User: How can a nanobody grip a site that mixes arginines, aromatic rings and exposed backbone, each needing a different chemical partner? The target is a GCN5-related N-acetyltransferase from the Terrabacteria group.

Target sequence: MTAPVTAALTPPATLTTDRLRLVPLGPEHLDDVMAALQHEEFQRLTGTHAHFRRADVERHLARVAAADDRADWAILRADDSAYLGEVVLNSLDAPNRSMNFRIALSGPDVVGRGYGTEATRAVVQYAFDVVRLHRLSLGVYAFNPRARRTYENCGFVHEGTERHALHWEGAWVDQHLMGMLATDPRA

Starting nanobody: EVQLLESGGGEVQPGGSLRLSCAASGFTFSGYAMSWYRQAPGKQREWVSVIDDEGLTDYAESVKGRFTISRDNAKNTLYLQMSSLRAEDTAVYYCVRLEFNYEHGSPPKRLYWGQGTLVTVKP

Folding the sequences together gives this model.
């Protein structure tokens, strides 16, 4: 039953939750993505000359909107359409019916309000019930135990730890690998 | 003006114990995740342990079962209890405050480092 998998990715459906709308990510979100990226760089403080080029982001958004082997959503707050971040299924392995899961929230006033959990549950349900995947996987850096707990509460299971998987700020950090099967309990 | 001041390092025999402390000031300590990192001679720094603002903890596999991270929010102090020390634990140990993260998929935006305290496990 592999034929329906790609049809549900091109484009993915808009998903609605109590507080969120997850809409297909595309070029119309360029300004929101640029604002989110600049906010993150500003918080990294003085001395950095690194800037995300608008043209590169624009090409990326066009590419993901046209892709047939991934699904990218903008996470919008339902009551005011504020852009909160993005959630992604990527790295499609169609013969094995699996994809990687990734989520990124925008700005410090968005984190810690349960939005990430709410979006994760919606995408997990879509991935298994509509895309018909058998497996989802993700990595979570070891210094983020709250995120690991959040994924466990969404039904993901710890499967291993990659030592020194991230080099960041001059230091090596481990990454936990987590997975979820279509037959696992959902939260 | 975040300040992180480590103490408690020193020389110890294999199998011995030490308790490291980190006095924190310049921020609301109870609201932040805190970590220990270390740098062994000739190596780059590596993550050792984390405790978040709600008390959830995690440890590098090489120290699990031997090290215990804890915090005393009333004293603005982070601790690392180290036991069953081995030669490979010889390192400068750093207290680190994590900036609040975006959920999943991104590293922390910024790390705030202390000056470090040296732990030497004698051969």
């Amino acid at each position: 039953m592999t034929a329906p998998v790609t049809a549900a990715l091109t484009p993915p459906a808009t998903l609605t939750t109590d507080r969120l709308r997850l809409v297909p990510l595309g070029p119309e979100h360029l300004d929101d993505v640029m604002a989110a990226l600049q906010h993150e760089e500003f918080q990294r403080l003085t001395g950095t000359h690194a800037h995300f080029r608008r043209a590169d982001v624009e090409r990326h958004l066009a590419r993901v909107a046209a892709a047939d082997d991934r699904a990218d959503w903008a996470i919008l707050r339902a009551d005011d359409s504020a852009y909160l971040g993005e959630v992604v299924l990527n790295s499609l392995d169609a013969p094995n019916r699996s994809m990687n899961f990734r989520i990124a929230l925008s700005g410090p006033d968005v984190v810690g309000r349960g939005y990430g959990t709410e979006a994760t549950r919606a995408v997990v349900q879509y991935a298994f019930d509509v895309v018909r995947l058998h497996r989802l996987s993700l990595g979570v850096y070891a210094f983020n135990p709250r995120a690991r707990r959040t994924y466990e509460n969404c039904g993901f299971v710890h499967e291993g730890t990659e030592r020194h998987a991230l080099h960041w700020e001059g230091a090596w950090v481990d990454q936990h690998l987590m997975g979820m099967l279509a037959t696992d309990p959902r939260a | 003006e975040v300040q992180l001041l480590e103490s408690g390092g020193g020389e110890v025999q294999p199998g011995g114990s030490l308790r490291l402390s980190c006095a924190a000031s310049g921020f609301t300590f109870s609201g932040y995740a805190m970590s220990w990192y270390r740098q062994a001679p000739g190596k780059q720094r590596e993550w050792v342990s984390v405790i978040d603002d709600e008390g959830l903890t995690d440890y590098a596999e090489s120290v699990k079962g031997r090290f215990t991270i804890s915090r005393d929010n009333a004293k603005n102090t982070l601790y690392l209890q180290m036991s069953s020390l081995r030669a490979e634990d010889t390192a400068v140990y750093y207290c680190v405050r994590l900036e609040f993260n975006y959920e999943h998929g991104s590293p922390p935006k910024r790390l705030y480092w202390g000056q470090g305290t040296l732990v030497t496990v004698k051969p």

Expert: The binder's framework residues R45 and W47 pair with the backbone of target W172. In CDR2, D53, E54 and D58 form salt bridges with target R146 or R148, while CDR3 prolines P107 and P108 rest among target Y141, F143 and W168. Every structure and change in binding described here is computed rather than measured.

User: What happens with D58S/E103M?

Expert: The modelled interaction gets weaker. In the starting design, binder D58 forms a salt bridge with target R148 and a hydrogen bond with target H176, and E103 in CDR3 lies against target L105. The mutant cannot be placed reliably, so its contacts are unknown. The starting design remains the baseline.

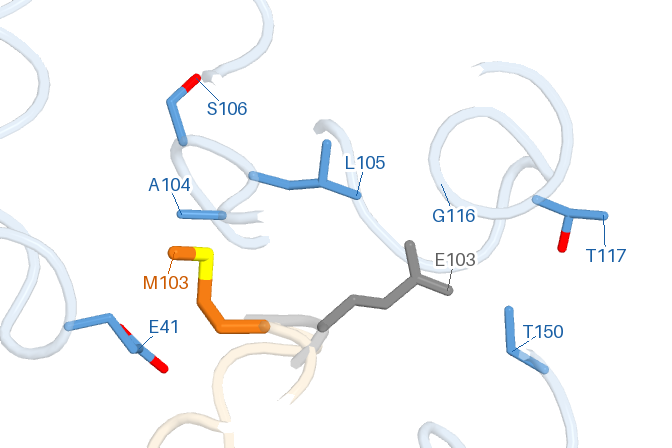
E103M, with the old side chain gray, the new one orange, and target residues including L105 and G116 blue. Dashes in these pictures mark polar contacts in a single prediction; only those that persist from model to model count as bonds in the text.

User: What about H104D, in CDR3?

Expert: It is a predicted gain and becomes the baseline. The histidine touches target I103 and Y151. The aspartate keeps I103, adds target A104 and hydrogen-bonds to the backbone of target L105, while binder E103 gains a bond to the backbone of target G114. A shorter polar side chain probably fits this stretch of backbone better.

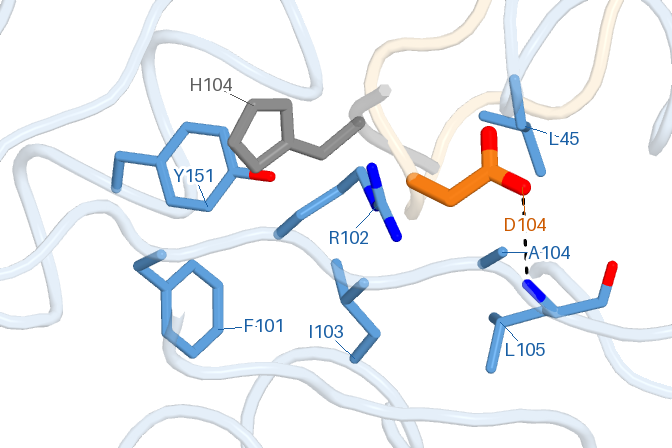
H104D beside target I103, A104, L105 and Y151.

User: How does L56Y/E103Y/P107F fare?

Expert: The predicted effect is negative. Binder E103 hydrogen-bonds to the backbone of target G112, R113, G114 and G116, whereas tyrosine only leans on target L105 and G116. In CDR2, Y56 keeps target R149 but loses P145 and R146, and binder F107 loses target R44 and F143. Any of these losses could contribute.

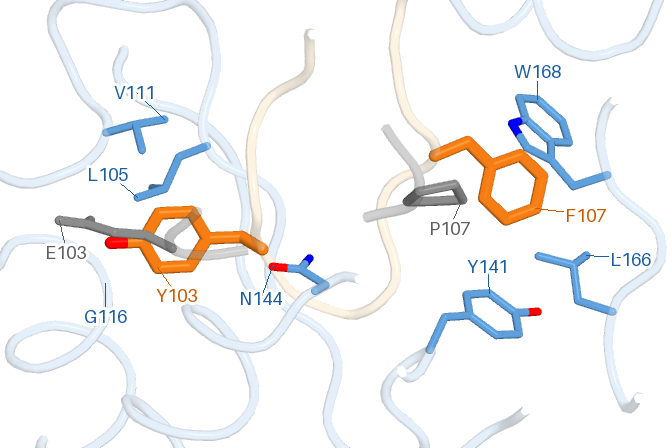
E103Y and P107F with target L105, G116, Y141 and W168.

User: And D58Y/E103Y?

Expert: This is a large predicted loss. It removes the carboxylates that engage target R148, H176 and the backbone around G114. That is a plausible cause, but the mutant's placement is too uncertain to show what either tyrosine does.

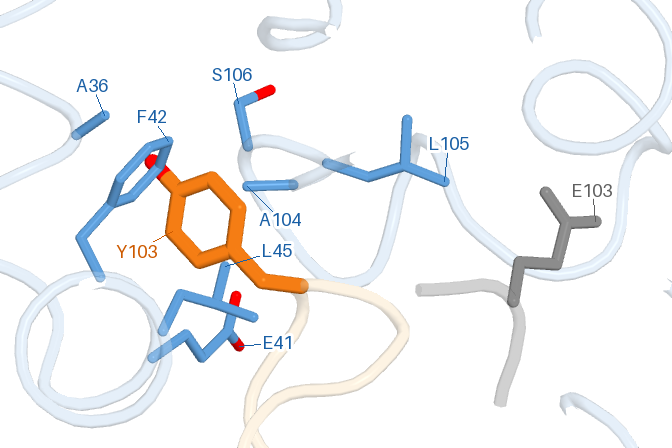
E103Y, with the mutant laid onto the baseline's pose, near target E41, F42 and L105.

User: What does E103N/G105E do?

Expert: It is predicted to be harmful. Binder N103, shorter and neutral, loses the glutamate's bonds to the target backbone and only grazes the surface. Binder E105 reaches target R102, where glycine makes little contact with anything, but binder D104 loses its bond to target L105. The new contact apparently does not make up for the losses.

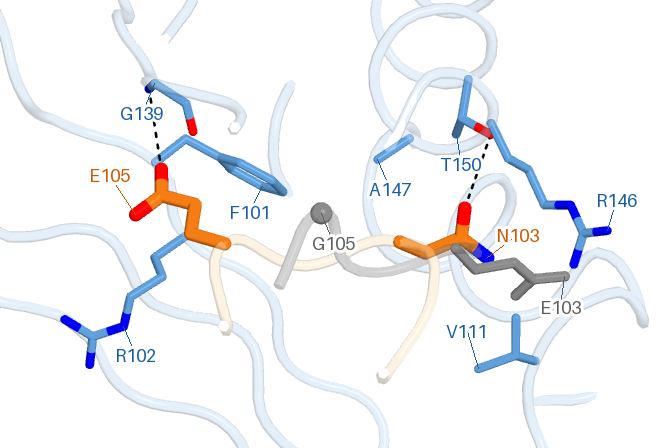
E103N and G105E with target F101, R102, V111 and R146.

User: What is the result of E54L/Y102H/D104N?

Expert: The modelled interaction gets much weaker. Binder L54 still touches target R146 but cannot form the glutamate's salt bridges to R146 and R149. Binder H102 rests on R146 as the tyrosine does, and binder N104 adds target R102 but loses the bond to target L105. Removing acidic groups may be the cost, though no substitution is isolated.

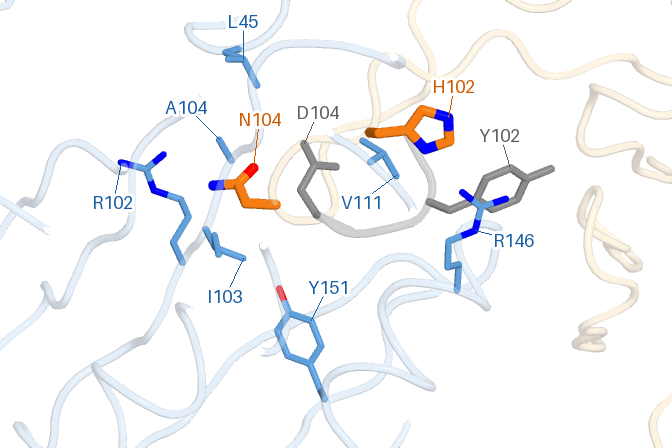
D104N and Y102H with target R102, I103, A104 and R146.

User: How about E103Y/K109R/L111M, all in CDR3?

Expert: It is predicted to be severely damaging. Binder R109 trades the lysine's contact with target R44 for a salt bridge to target E40, and binder M111 touches target E169 just as leucine does. However, binder Y103 lacks the glutamate's bonds to the target backbone, and neighbouring D104 loses its own. These losses probably outweigh the new salt bridge.

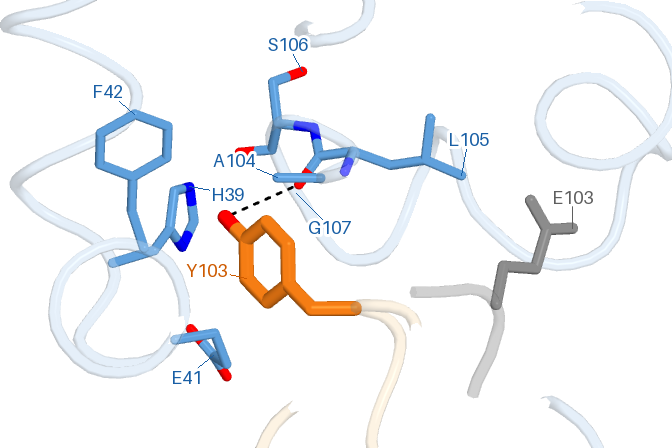
E103Y, with the old binder laid onto the new pose, near target F42, A104 and L105.

User: What does P108I do alone?

Expert: The result is a predicted loss. Binder P108 sits against target F143 and W168, and its backbone hydrogen-bonds to W168. Isoleucine keeps only F143, and binder E103 loses its bond to target G114. The proline ring may hold CDR3 in a shape that serves both places.

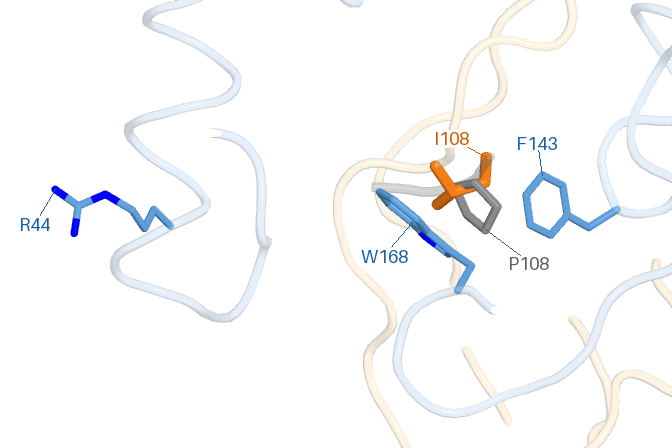
P108I among target R44, F143 and W168.

User: And P108W?

Expert: The modelled interaction weakens. Tryptophan gives up the proline's contacts with target F143 and W168 and merely brushes target E41. Neighbouring binder P107 also loses target L166 and W168. Together with the isoleucine result, this suggests that proline's shape matters more here than hydrophobic bulk.

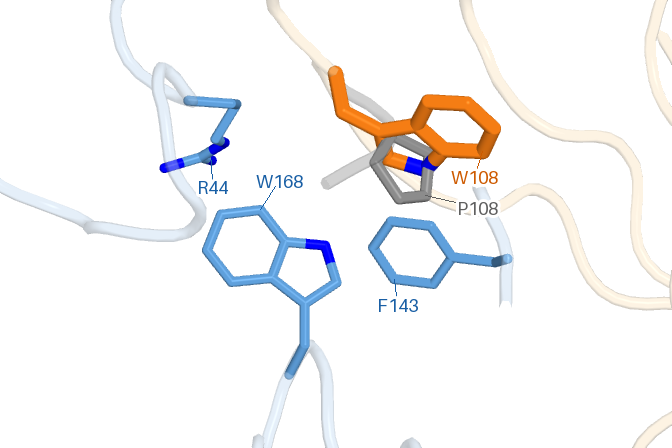
P108W among target R44, F143 and W168.

User: What comes of L56D/F100I/Y102L?

Expert: The predicted effect is strongly negative. Binder D56 gains a salt bridge to target R149 but loses the leucine's contact with target R146. In CDR3, I100 and L102 retain target N144 and R146 respectively, while binder W47 loses target F143. These modest shifts do not explain so large a drop.

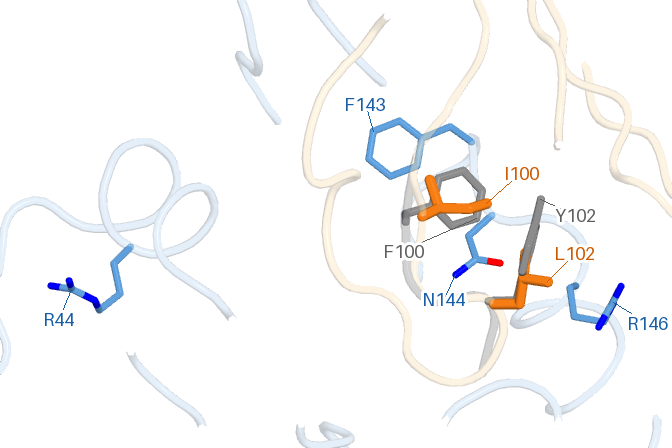
Y102L and F100I with target F143, N144 and R146.

User: What about T57I/L111M?

Expert: It is predicted to be advantageous, and both substitutions join the baseline. In CDR2, T57 only grazes target P145, and isoleucine has no consistent partner. Binder M111 keeps the leucine's contact with target E169. Elsewhere, binder E46 settles against target H164 and binder F100 against target F143. The benefit may be indirect, since contacts at the substituted positions do not explain it.

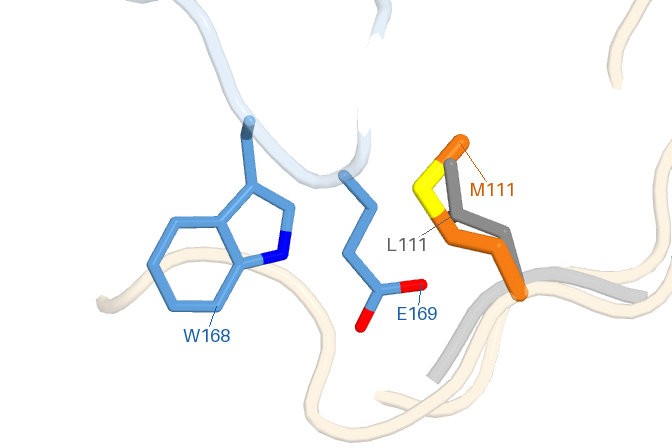
L111M beside target W168 and E169.

User: How does Y102P/D104S/G105L compare?

Expert: The modelled interaction gets stronger, making this the baseline. Where glycine hardly meets the target, binder L105 nestles among target F101, I103, L138, V140 and Y151 and pairs its backbone with that of I103. Binder P102 keeps the tyrosine's contact with target R146. Binder S104 hydrogen-bonds to the backbone of target L105, a residue that aspartate only touches in the preceding baseline. The backbones of P102 and S104 also bond to target N144. Filling a hydrophobic pocket is a likely contributor, but the substitutions share the credit.

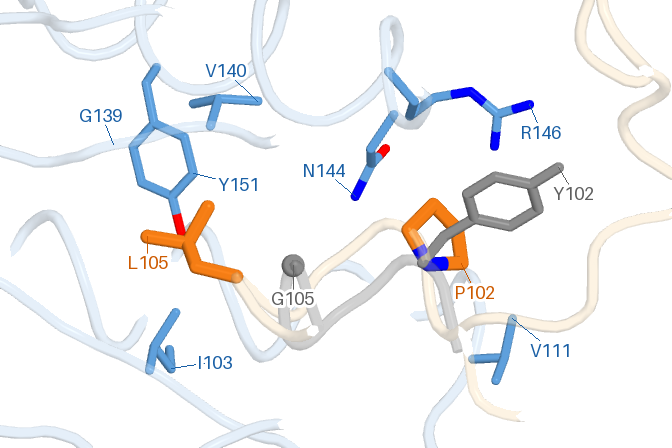
G105L and Y102P with target I103, V140, N144, R146 and Y151.

User: What does D58N/P102L/S106D do?

Expert: It is predicted to be damaging. Binder N58 hydrogen-bonds to the backbone of target A142 but loses the salt bridge to target R148 and the bond to H176. Binder L102 adds target V111 and gives up the bond to target N144. Binder D106 meets target A104, whereas serine makes only glancing contacts. The lost polar interactions seem to be worth more than their replacements.

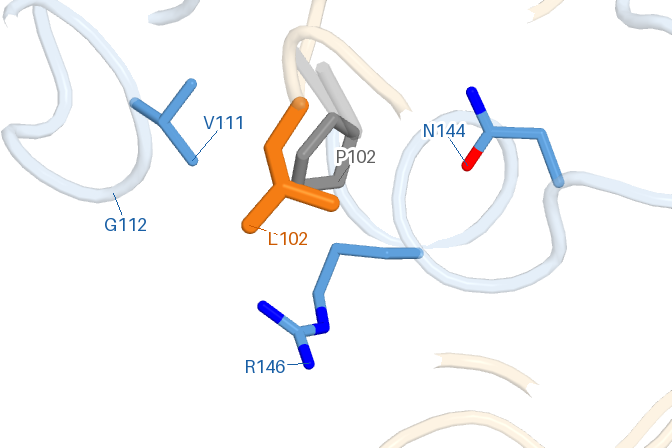
P102L near target V111, N144 and R146.

User: And L56F/S104Y/L105T?

Expert: The predicted loss is large. Binder T105 leaves the leucine's pocket and touches target R102. Binder Y104 covers target I103, Y151 and nearby residues but lacks the serine's hydrogen bonds, and binder F56 loses target R146. Threonine may be too small and polar for the pocket, although its share is not isolated.

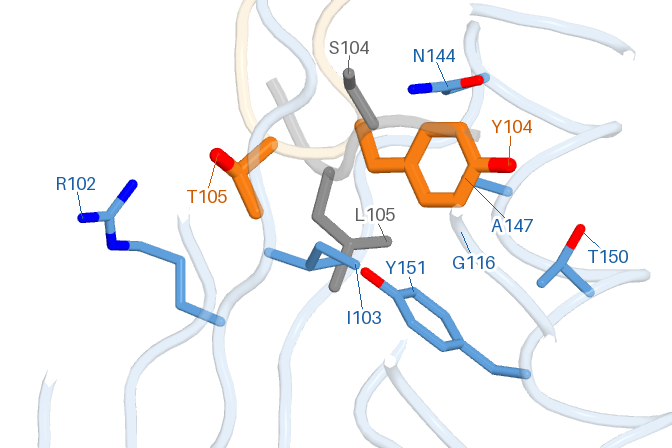
L105T and S104Y with target R102, I103, T150 and Y151.

User: What happens with N101I/S106L, in CDR3?

Expert: It is predicted to be tolerated, with essentially no change, so the baseline stays. Binder I101 keeps target V111 and adds target L105, S106 and V110. Binder L106 reaches target R44, L45 and A104, unlike serine. Meanwhile, binder E103 swaps a hydrogen bond to target Y115 for one to Y151. More nonpolar contact does not necessarily strengthen predicted binding.

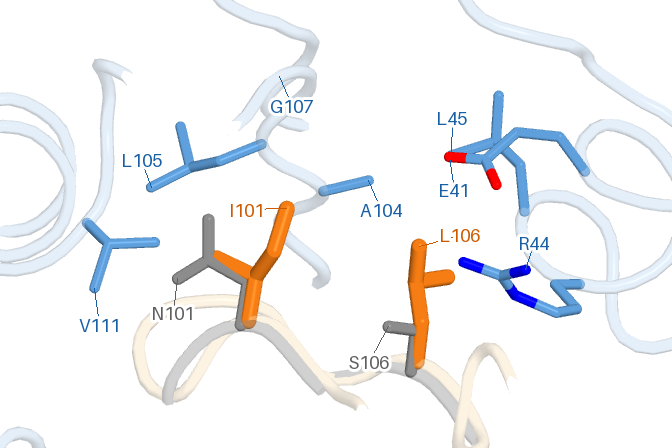
N101I and S106L with target R44, L45, A104, L105 and V111.

User: How about S104R/K109D?

Expert: The predicted effect is negative. Binder R104 keeps the serine's hydrogen bonds and adds a salt bridge to target E40. However, binder D109 loses the lysine's contacts with target E40 and R44, perhaps through repulsion by E40, and binder E103 loses its bonds to target G114 and Y115.

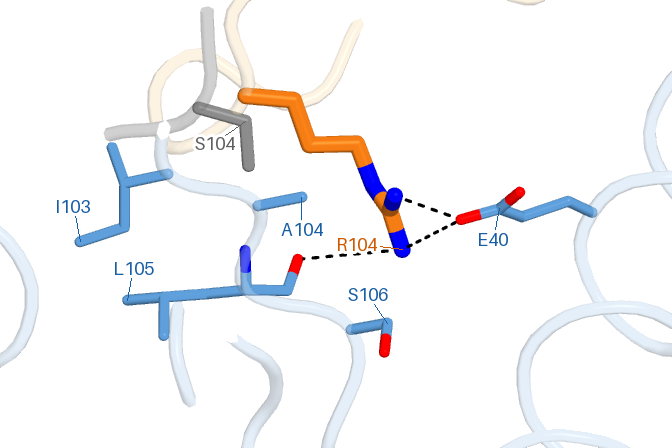
S104R with target E40, A104 and L105.

User: Which design comes out best overall?

Expert: It is T57I/Y102P/H104S/G105L/L111M, with a confidently modelled interface and much stronger predicted binding than the starting design.

Final nanobody: EVQLLESGGGEVQPGGSLRLSCAASGFTFSGYAMSWYRQAPGKQREWVSVIDDEGLIDYAESVKGRFTISRDNAKNTLYLQMSSLRAEDTAVYYCVRLEFNPESLSPPKRMYWGQGTLVTVKP

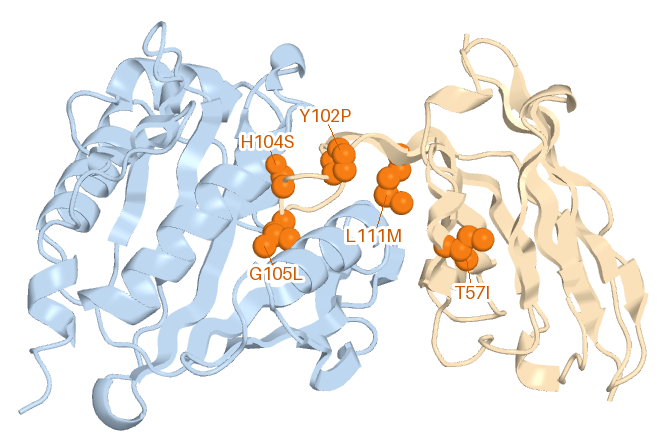
The whole final complex, with the target pale blue, the binder pale orange and side chains that differ from the start as orange spheres.

User: What does this target want from a binder?

Expert: The predictions favor a CDR3 that combines bonds to the target backbone with a filled pocket. That means glutamate at binder position 103 for the backbone around target G112 to G116, a small polar residue such as serine at binder 104, and leucine at binder 105 for the pocket around target I103, V140 and Y151. They also favor prolines at binder 102, beside target N144, and at 107 and 108, against the aromatic patch around target W168.

In CDR2, they favor acids at 52, 53, 54 and 58 facing target R146, R148 and R149, with binder L56 against target P145. Binder framework residues 44 to 47 support the interface around target H164, H167 and W172, though no substitution tests them.

The predictions disfavor mutants that remove the carboxylates at binder 54, 58 or 103, replace binder P108, or put bulky residues at binder 104. Only H104D and the P108 substitutions are examined alone, so the other preferences are inferred from combinations and contacts. An added salt bridge brings no predicted gain in the mutants that also lose established hydrogen bonds or packing.